The target was VSAL_I2591, a UPF0231 family protein from Aliivibrio salmonicida. Its binding site comprised a strand near the N terminus, the loops at either end of that strand, and the end of a C-terminal helix with its short tail.

Target sequence: MDYEFKKNTLDGTYHANFSMGHEAMGRWLVEDVAKDTELLAELYKQIAAVKNTQDEWKLSGKVMTLVLTDQEVIVQENALFENSEEEFEEDIHIYDDECISVCGLEDFETMLQSWEAFIRRF

Starting sequence of the 63-residue minibinder: PLKEEKFRKDGKRYVLLLADDGHFIEFYQIINGIPLLLDLRYYPTERKALKAFDRILEELKNN

A model of the two together, with the target as the first chain:
């Protein structure tokens, strides 16, 4: 998982560009985490709590749901849970890769630390 | 800074720098000796930041 961040200093907006297959992680980071330092503190706490366990921690955000485990972190769109049936005639399709992102727990923690350093600059 | 380039364009003075941490690229306009931050970017590695620095510098000078 690879990323870069940008701040427009005129309007204060944040942008994130994530590598292919991780666009959902970038959207979750910018929209659901944003500058919420209380959420960042809770995320670090829960990352520590799941390490070396078989526990799972789940956070439902505005548009995305986050799932933490010791092995992996999953971000996916909330609408994906509501549309999981086989009603479409052409099920040979295209899951929208932009709906889900998966990474390792260590990579997720490093990304959050990078984001925190970024939003705290200046 | 790990890297710094000063240049002038359209009668204005600019600075592009890569911070000592190797992650942040900062773009300033110098107005009466005072730096005004125009753009802030973060890269996950120094290698990526250095590559981006050269690309951004060329874009800024040619636009």
């Amino acid at each position: 998982m690879d990323y870069e961040f940008k701040k427009n200093t005129l309007d204060g907006t944040y942008h994130a560009n994530f590598s292919m297959g991780h666009e959902a992680m970038g959207r979750w980071l910018v929209e659901d985490v944003a500058k919420d330092t209380e959420l960042l503190a809770e995320l670090y706490k829960q990352i520590a709590a799941v390490k070396n366990t078989q526990d799972e921690w789940k956070l439902s955000g505005k548009v995305m749901t986050l799932v933490l485990t010791d092995q992996e972190v999953i971000v996916q769109e909330n609408a994906l849970f509501e549309n999981s049936e086989e009603e479409f005639e052409e099920d040979i399709h295209i899951y929208d890769d932009e709906c889900i992102s998966v990474c390792g727990l260590e990579d997720f923690e490093t990304m959050l630390q990078s984001w925190e350093a970024f939003i705290r600059r200046f | 800074p790990l890297k710094e380039e000063k240049f002038r364009k359209d009668g204005k003075r600019y600075v592009l720098l890569l911070a000592d941490d190797g992650h942040f690229i900062e773009f300033y306009q110098i107005i009466n000796g005072i730096p005004l931050l125009l753009d802030l970017r973060y890269y996950p590695t120094e290698r990526k930041a250095l590559k981006a620095f050269d690309r951004i510098l060329e874009e800024l000078k040619n636009n």

All structures and outcomes here were predicted rather than measured, and real binding may differ.

In the starting design, the binder's fourth strand paired with the target's strand through backbone hydrogen bonds, from binder Leu40 to target Lys7 and from binder Tyr42 to target Phe5. Alongside it, the binder's third strand faced the target's C-terminal residues. Each mutant was made from, and compared with, the best design up to that point, called the working design.

The first replacement was F24D, in the binder's third strand, where phenylalanine rested against target Phe118 and Arg121. Predicted binding was far weaker. The aspartate formed a salt bridge with Arg121 but no longer reached Phe118, and binder Glu26 and Leu37 lost touch with target Phe122. A charge pair was probably poor compensation for a ring covering nonpolar surface.

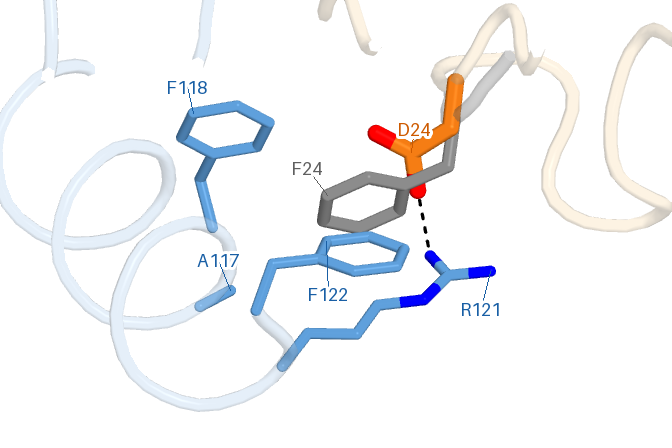
F24D beside target Ala117, Phe118, Arg121 and Phe122, with the old side chain in gray, the new one in orange and target residues in blue. Here and below, any dashes link polar atoms that lie close in one sampled model; the discussion ignores those that don't recur across predictions.

F24D+Y42H+Y43R changed that phenylalanine along with two binder tyrosines. Tyr42 lay against target Phe5, Ser114 and Phe118 and hydrogen-bonded to the serine, while Tyr43, in the following loop, touched target Glu4. The calculation strongly disfavored this mutant. The binder adopted a different pose, with Asp24 hydrogen-bonded to target Ser114, His42 paired with target Tyr3 instead of Phe5, and Arg43 only grazing the target. Removing both rings from Phe118 may have let the strand slip, although no single replacement could be blamed.

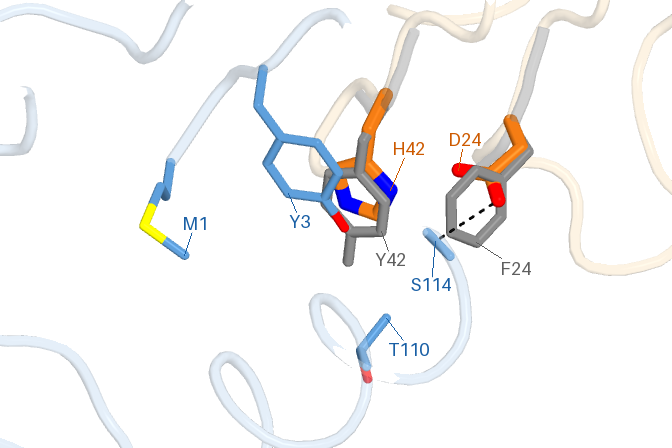
Y42H and F24D in overlaid binders, with target Met1, Tyr3, Thr110 and Ser114.

V15I enlarged a valine in the binder's second strand that had no consistent contact with the target. Predicted affinity was essentially unchanged, and the starting design was retained. The isoleucine also stayed out of the interface, which probably explained the result, although a salt bridge appeared elsewhere between binder Asp39 and target Lys6.

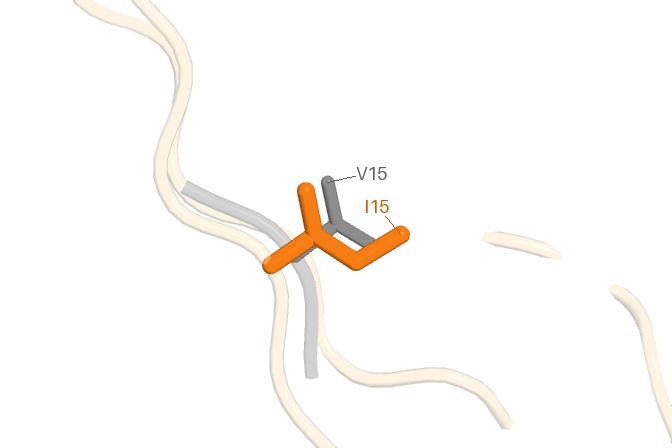
V15I, with no target residue near enough to be drawn.

D39E lengthened an acidic side chain in the binder's fourth strand, where aspartate only brushed target Lys6, Lys7 and Thr9. This mutant was predicted to bind better and became the working design. Glutamate settled against Lys6, while neighboring binder Leu38 gained a backbone-to-backbone hydrogen bond with target Thr9 and a contact with target Leu10. Since the charge was the same, the likely benefit was the extra reach, together with longer pairing between the strands.

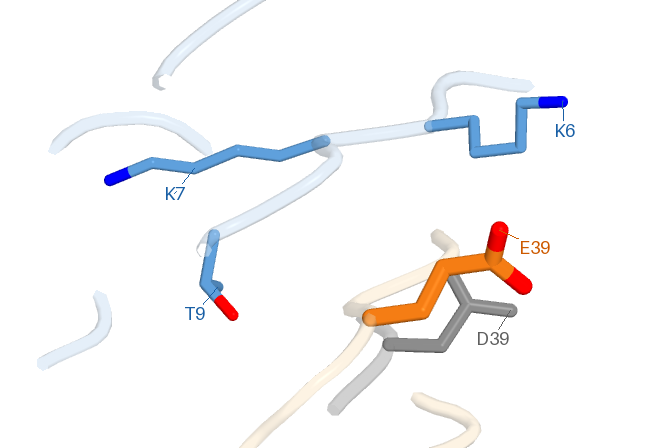
D39E with target Lys6, Lys7 and Thr9.

Farther along the binder strand, R41Y replaced an arginine that leaned on target Lys6, placing two positive charges close together. Predicted binding stayed about the same, so the replacement was not kept. Tyrosine preserved the Lys6 contact, binder Glu39 formed a salt bridge to that lysine, and target Glu4 gained a hydrogen bond from binder Tyr43 and a salt bridge from binder Arg55. These attractive-looking contacts did not explain the neutral result.

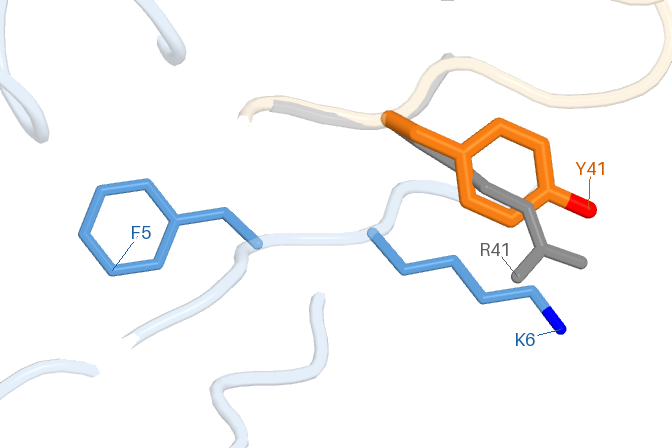
R41Y with target Phe5 and Lys6.

Y43K put a positive charge in the binder loop, where tyrosine rested on target Glu4. Predicted affinity was lower. The lysine still lay against Glu4 and formed a salt bridge with it, as did binder Arg41 and Arg55. Three positive groups sharing one carboxylate may have offered too little to repay the loss of the ring in this setting.

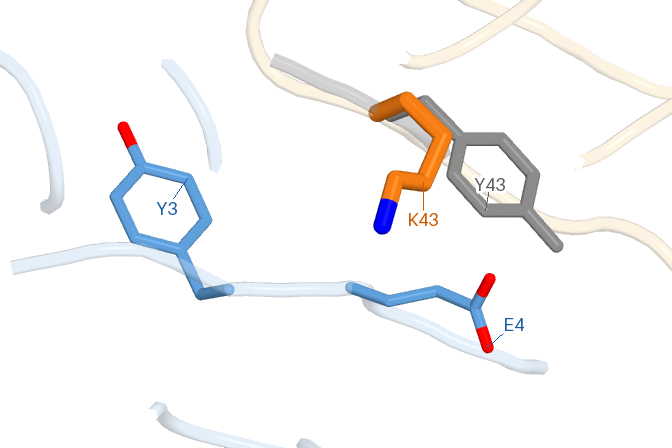
Y43K with target Tyr3 and Glu4.

E26Q+R41Q+P44F altered three parts of the interface. Binder Glu26, in the third strand, had a salt bridge to target Arg121 and touched Phe122, binder Arg41 lay on target Lys6, and Pro44 in the binder loop met target Tyr3. The combination was predicted to weaken binding. Gln26 exchanged the salt bridge for a hydrogen bond, Gln41 stayed on Lys6, and Phe44 reached target Thr110 as well as Tyr3. Binder Lys48 also stopped packing against target Asp2. Losing the Glu26 charge pair might have contributed, but the replacements were not tested separately.

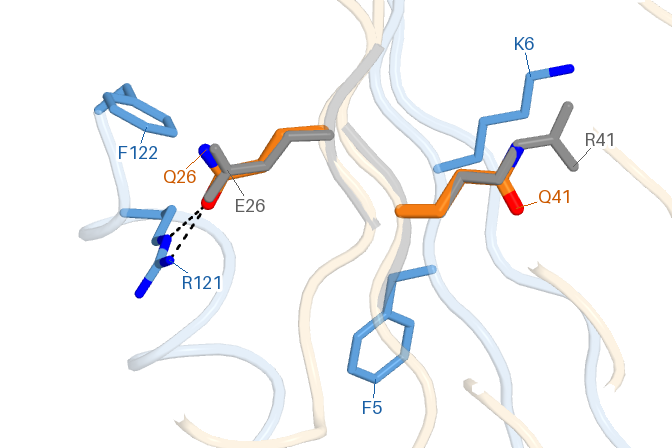
E26Q and R41Q with target Phe5, Lys6, Arg121 and Phe122.

E39Y introduced a ring where the binder's glutamate lay against target Lys6. Predicted binding was slightly stronger, and Tyr39 was carried forward in the working design. Tyrosine kept the Lys6 contact, binder Leu36 reached target Leu10, and target Glu4 gained a salt bridge from binder Arg41 and a hydrogen bond from binder Tyr43. In exchange, binder Asp21 lost its salt bridge to target Arg121, and binder Glu26 and Leu37 left target Phe122. Position 39 therefore seemed to benefit more from lying along the lysine's hydrocarbon stem than from opposing its charge.

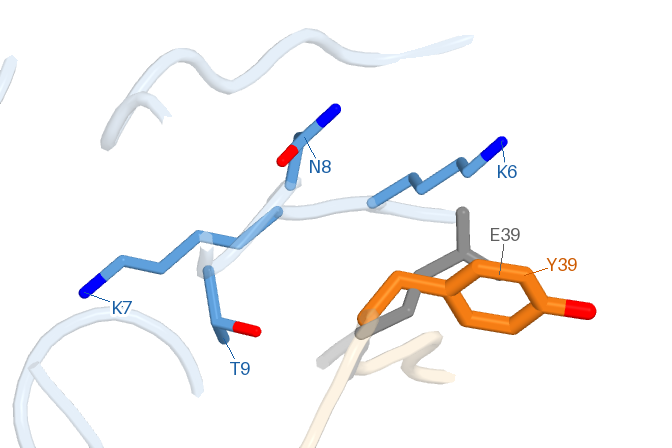
E39Y with target Lys6, Lys7, Asn8 and Thr9.

R41Y was then tried alongside Tyr39. The binder's arginine still sat against target Lys6 but now also had a salt bridge to target Glu4. The calculation showed no real preference, and the working design stood. Tyr41 touched Lys6, the binder's recently lost contacts with target Arg121 and Phe122 returned, and binder Leu36 left target Leu10. Relief from repulsion may have roughly balanced the loss of the Glu4 salt bridge.

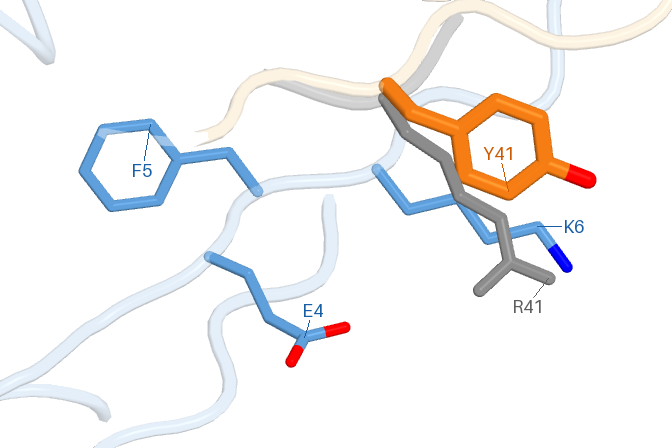
R41Y with target Glu4, Phe5 and Lys6.

Y43K was also revisited, now removing a binder tyrosine that both touched and hydrogen-bonded to target Glu4. The mutant was predicted to bind worse. Lysine again made a salt bridge to Glu4, while binder Leu36 lost target Leu10 and packing shifted around the target's C terminus. With binder Arg41 already serving that glutamate, another positive partner perhaps added less than the tyrosine had supplied.

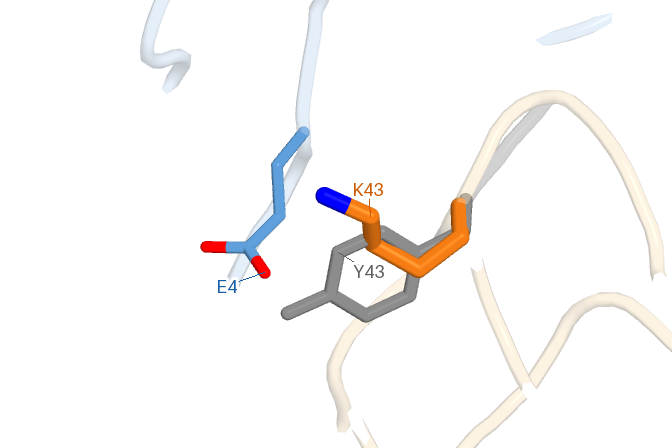
Y43K with target Glu4.

F24Y+Y39R+Y42T changed three aromatic residues of the binder: Phe24 on target Phe118 and Arg121, Tyr39 on target Lys6, and Tyr42 on target Phe5, Ser114 and Phe118. Predicted affinity was far lower. The binder could not be placed reliably, so no new contacts could be assigned. Threonine may have been too small for the space at position 42, but the other replacements could also have been responsible.

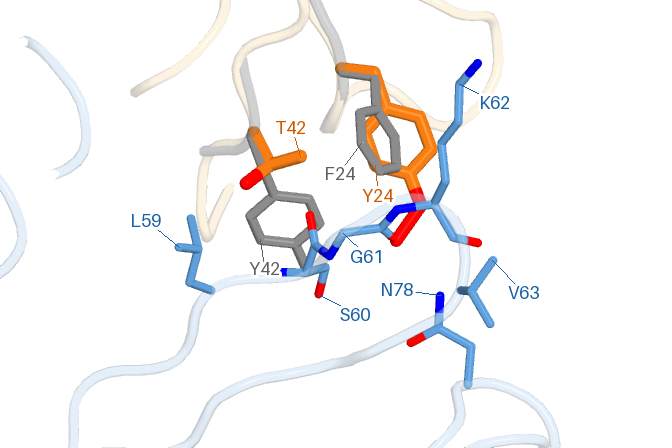
Y42T and F24Y in overlaid binders, with target Leu59, Ser60, Gly61, Lys62, Val63 and Asn78.

Y42L changed only the binder tyrosine that lay among target Phe5, Ser114 and Phe118 and hydrogen-bonded to the serine. It was predicted to weaken binding greatly. Leucine kept the backbone pairing and touched the same residues, but the Ser114 hydrogen bond disappeared, and binder Leu36 and Leu38 both lost target Leu10. With these neighbors, the smaller side chain may have seated the strand less well, though the contacts only partly accounted for so large an effect.

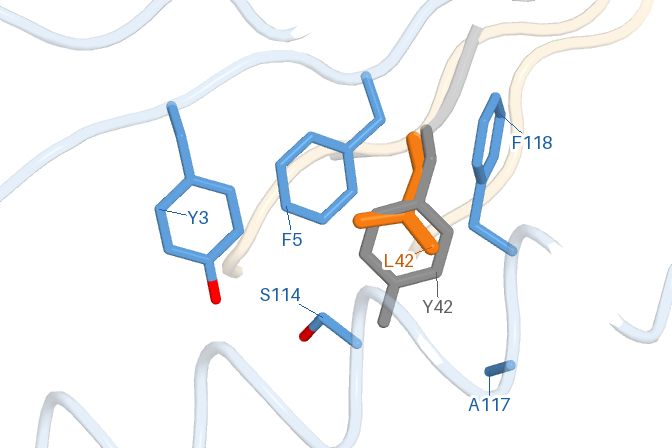
Y42L with target Tyr3, Phe5, Ser114, Ala117 and Phe118.

L40E+Y42M+P44I replaced that same tyrosine together with binder Leu40, which paired with target Lys7 and touched Arg121, and binder Pro44, which rested on target Tyr3. The mutant was heavily disfavored by the calculation. Its modelled placement was too uncertain for contacts to be read. A carboxylate near the target's phenylalanines could have been costly, because burying a charge strips away its water, but that effect was not isolated.

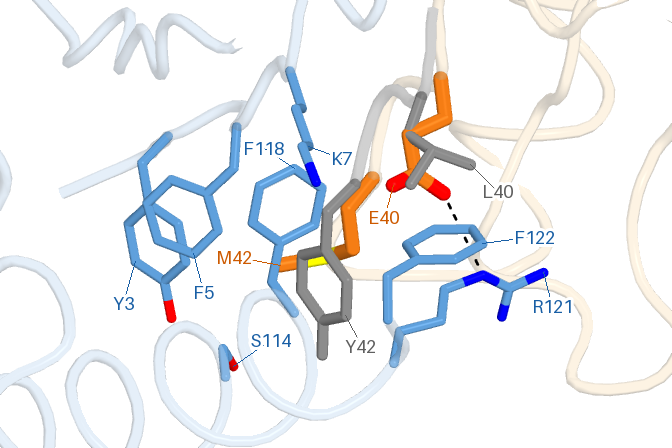
Y42M and L40E with target Phe5, Lys7, Ser114, Phe118, Arg121 and Phe122.

In F24Q+R41Y+Y42T, the outgoing binder residues were Phe24 on target Phe118 and Arg121, Arg41 on target Glu4 and Lys6, and Tyr42 on target Phe5, Ser114 and Phe118. Predicted binding was much weaker. Gln24 made only a hydrogen bond to Arg121, Tyr41 lay on Lys6, and Thr42 held Phe5 without reaching the target's helix. Because R41Y alone had been neutral, poorer coverage of that helix by positions 24 and 42 was the likelier cause.

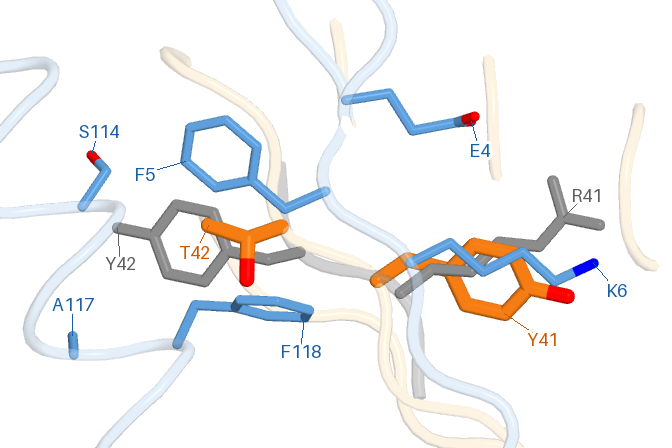
Y42T and R41Y with target Glu4, Phe5, Lys6, Ser114, Ala117 and Phe118.

L36K placed a charge early in the binder's fourth strand, where leucine touched target Leu10. Predicted affinity was lower. Lysine still reached Leu10, while binder Tyr42 gained target Ala117 and binder Lys48 lost its packing against target Asp2. A charged side chain was probably a poorer neighbor for the target's nonpolar leucine.

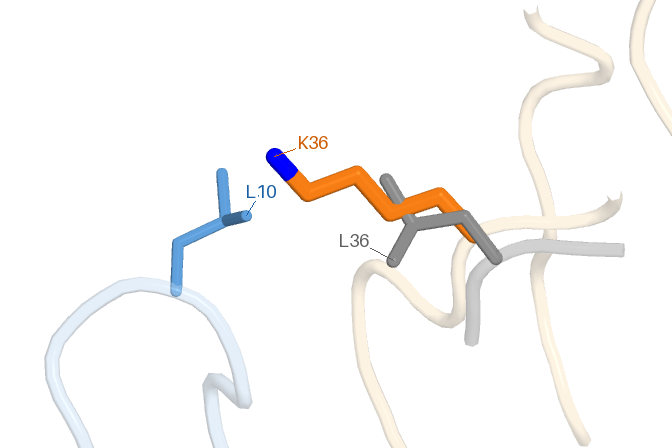
L36K with target Leu10.

R41Y+Y42L+Y43K changed three consecutive binder residues. Arg41 had contacted target Glu4 and Lys6, Tyr42 target Phe5, Ser114 and Phe118, and Tyr43 target Glu4. The mutant was predicted to bind slightly better and became the working design. Tyr41 lay on Lys6, Leu42 kept the strand pairing and helix contacts, and Lys43 formed both a salt bridge to Glu4 and a hydrogen bond to the backbone of target Tyr3. Binder Asp21, Phe24 and Glu26 also gained contacts with target Arg121, Ala117 and Phe122, respectively.

Made singly in the same design, these replacements had been neutral, strongly disfavored and disfavored by the calculation, so their effects did not simply add. Removing Arg41 may have made Lys43 a more useful partner for Glu4, and the new backbone contact may have steadied the strand enough to accommodate leucine.

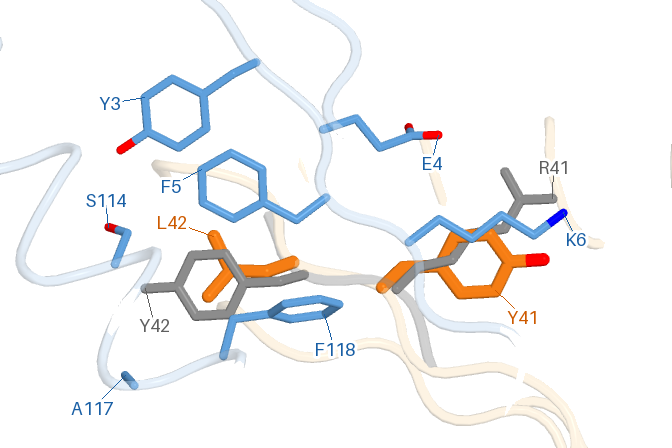
Y42L and R41Y with target Tyr3, Glu4, Phe5, Lys6, Ser114, Ala117 and Phe118.

K48S shortened a lysine in the binder's helix that touched target Asp2 and formed a salt bridge with it. Predicted affinity hardly moved, and the lysine was retained. Serine made only glancing contact with Asp2, suggesting that this peripheral charge pair contributed little.

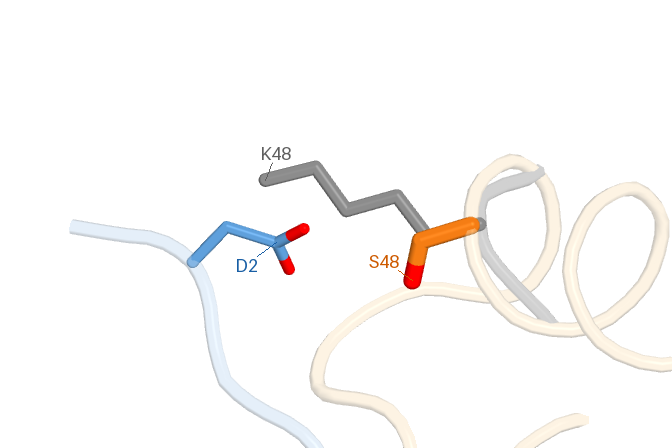
K48S with target Asp2.

The best design overall was D39Y+R41Y+Y42L+Y43K relative to the start. It was predicted to bind far better than the starting design, and its interface was modelled with confidence.

Final sequence: PLKEEKFRKDGKRYVLLLADDGHFIEFYQIINGIPLLLYLYLKPTERKALKAFDRILEELKNN

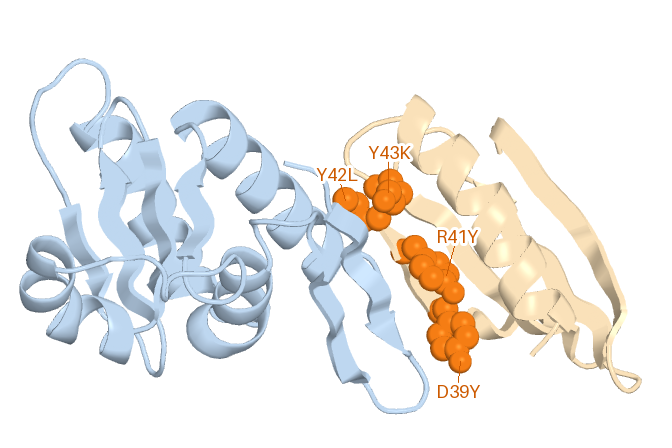
The whole final complex, with the target in pale blue, the binder in pale orange and the side chains that differ from the start as orange spheres.

Taken together, the predictions favored a binder that paired a strand with the target's N-terminal segment while covering its C-terminal nonpolar patch. The backbones of binder positions 38, 40 and 42 bonded to target Thr9, Lys7 and Phe5, and the side chains of binder Phe24, Leu40 and residue 42 gathered around target Phe118. The calculation preferred phenylalanine at 24 and a bulky residue at 42, either tyrosine or, when accompanied by Tyr41 and Lys43, leucine. Around this core, it favored a side chain at 39 long enough to lie along target Lys6, and leucine over lysine at 36. The best design also kept binder Asp21 and Glu26 facing target Arg121, whereas binder positions 15 and 48 tolerated the changes tried.

The predictions argued against aspartate at 24 and, less certainly because they appeared only in combinations, glutamine at 24, a negative charge at 40 and threonine or histidine at 42. They also argued against introducing Leu42 or Lys43 alone, or trading a ring for a salt bridge without regard to its neighbors. In these calculations, binder positions 41 to 43 were best chosen together.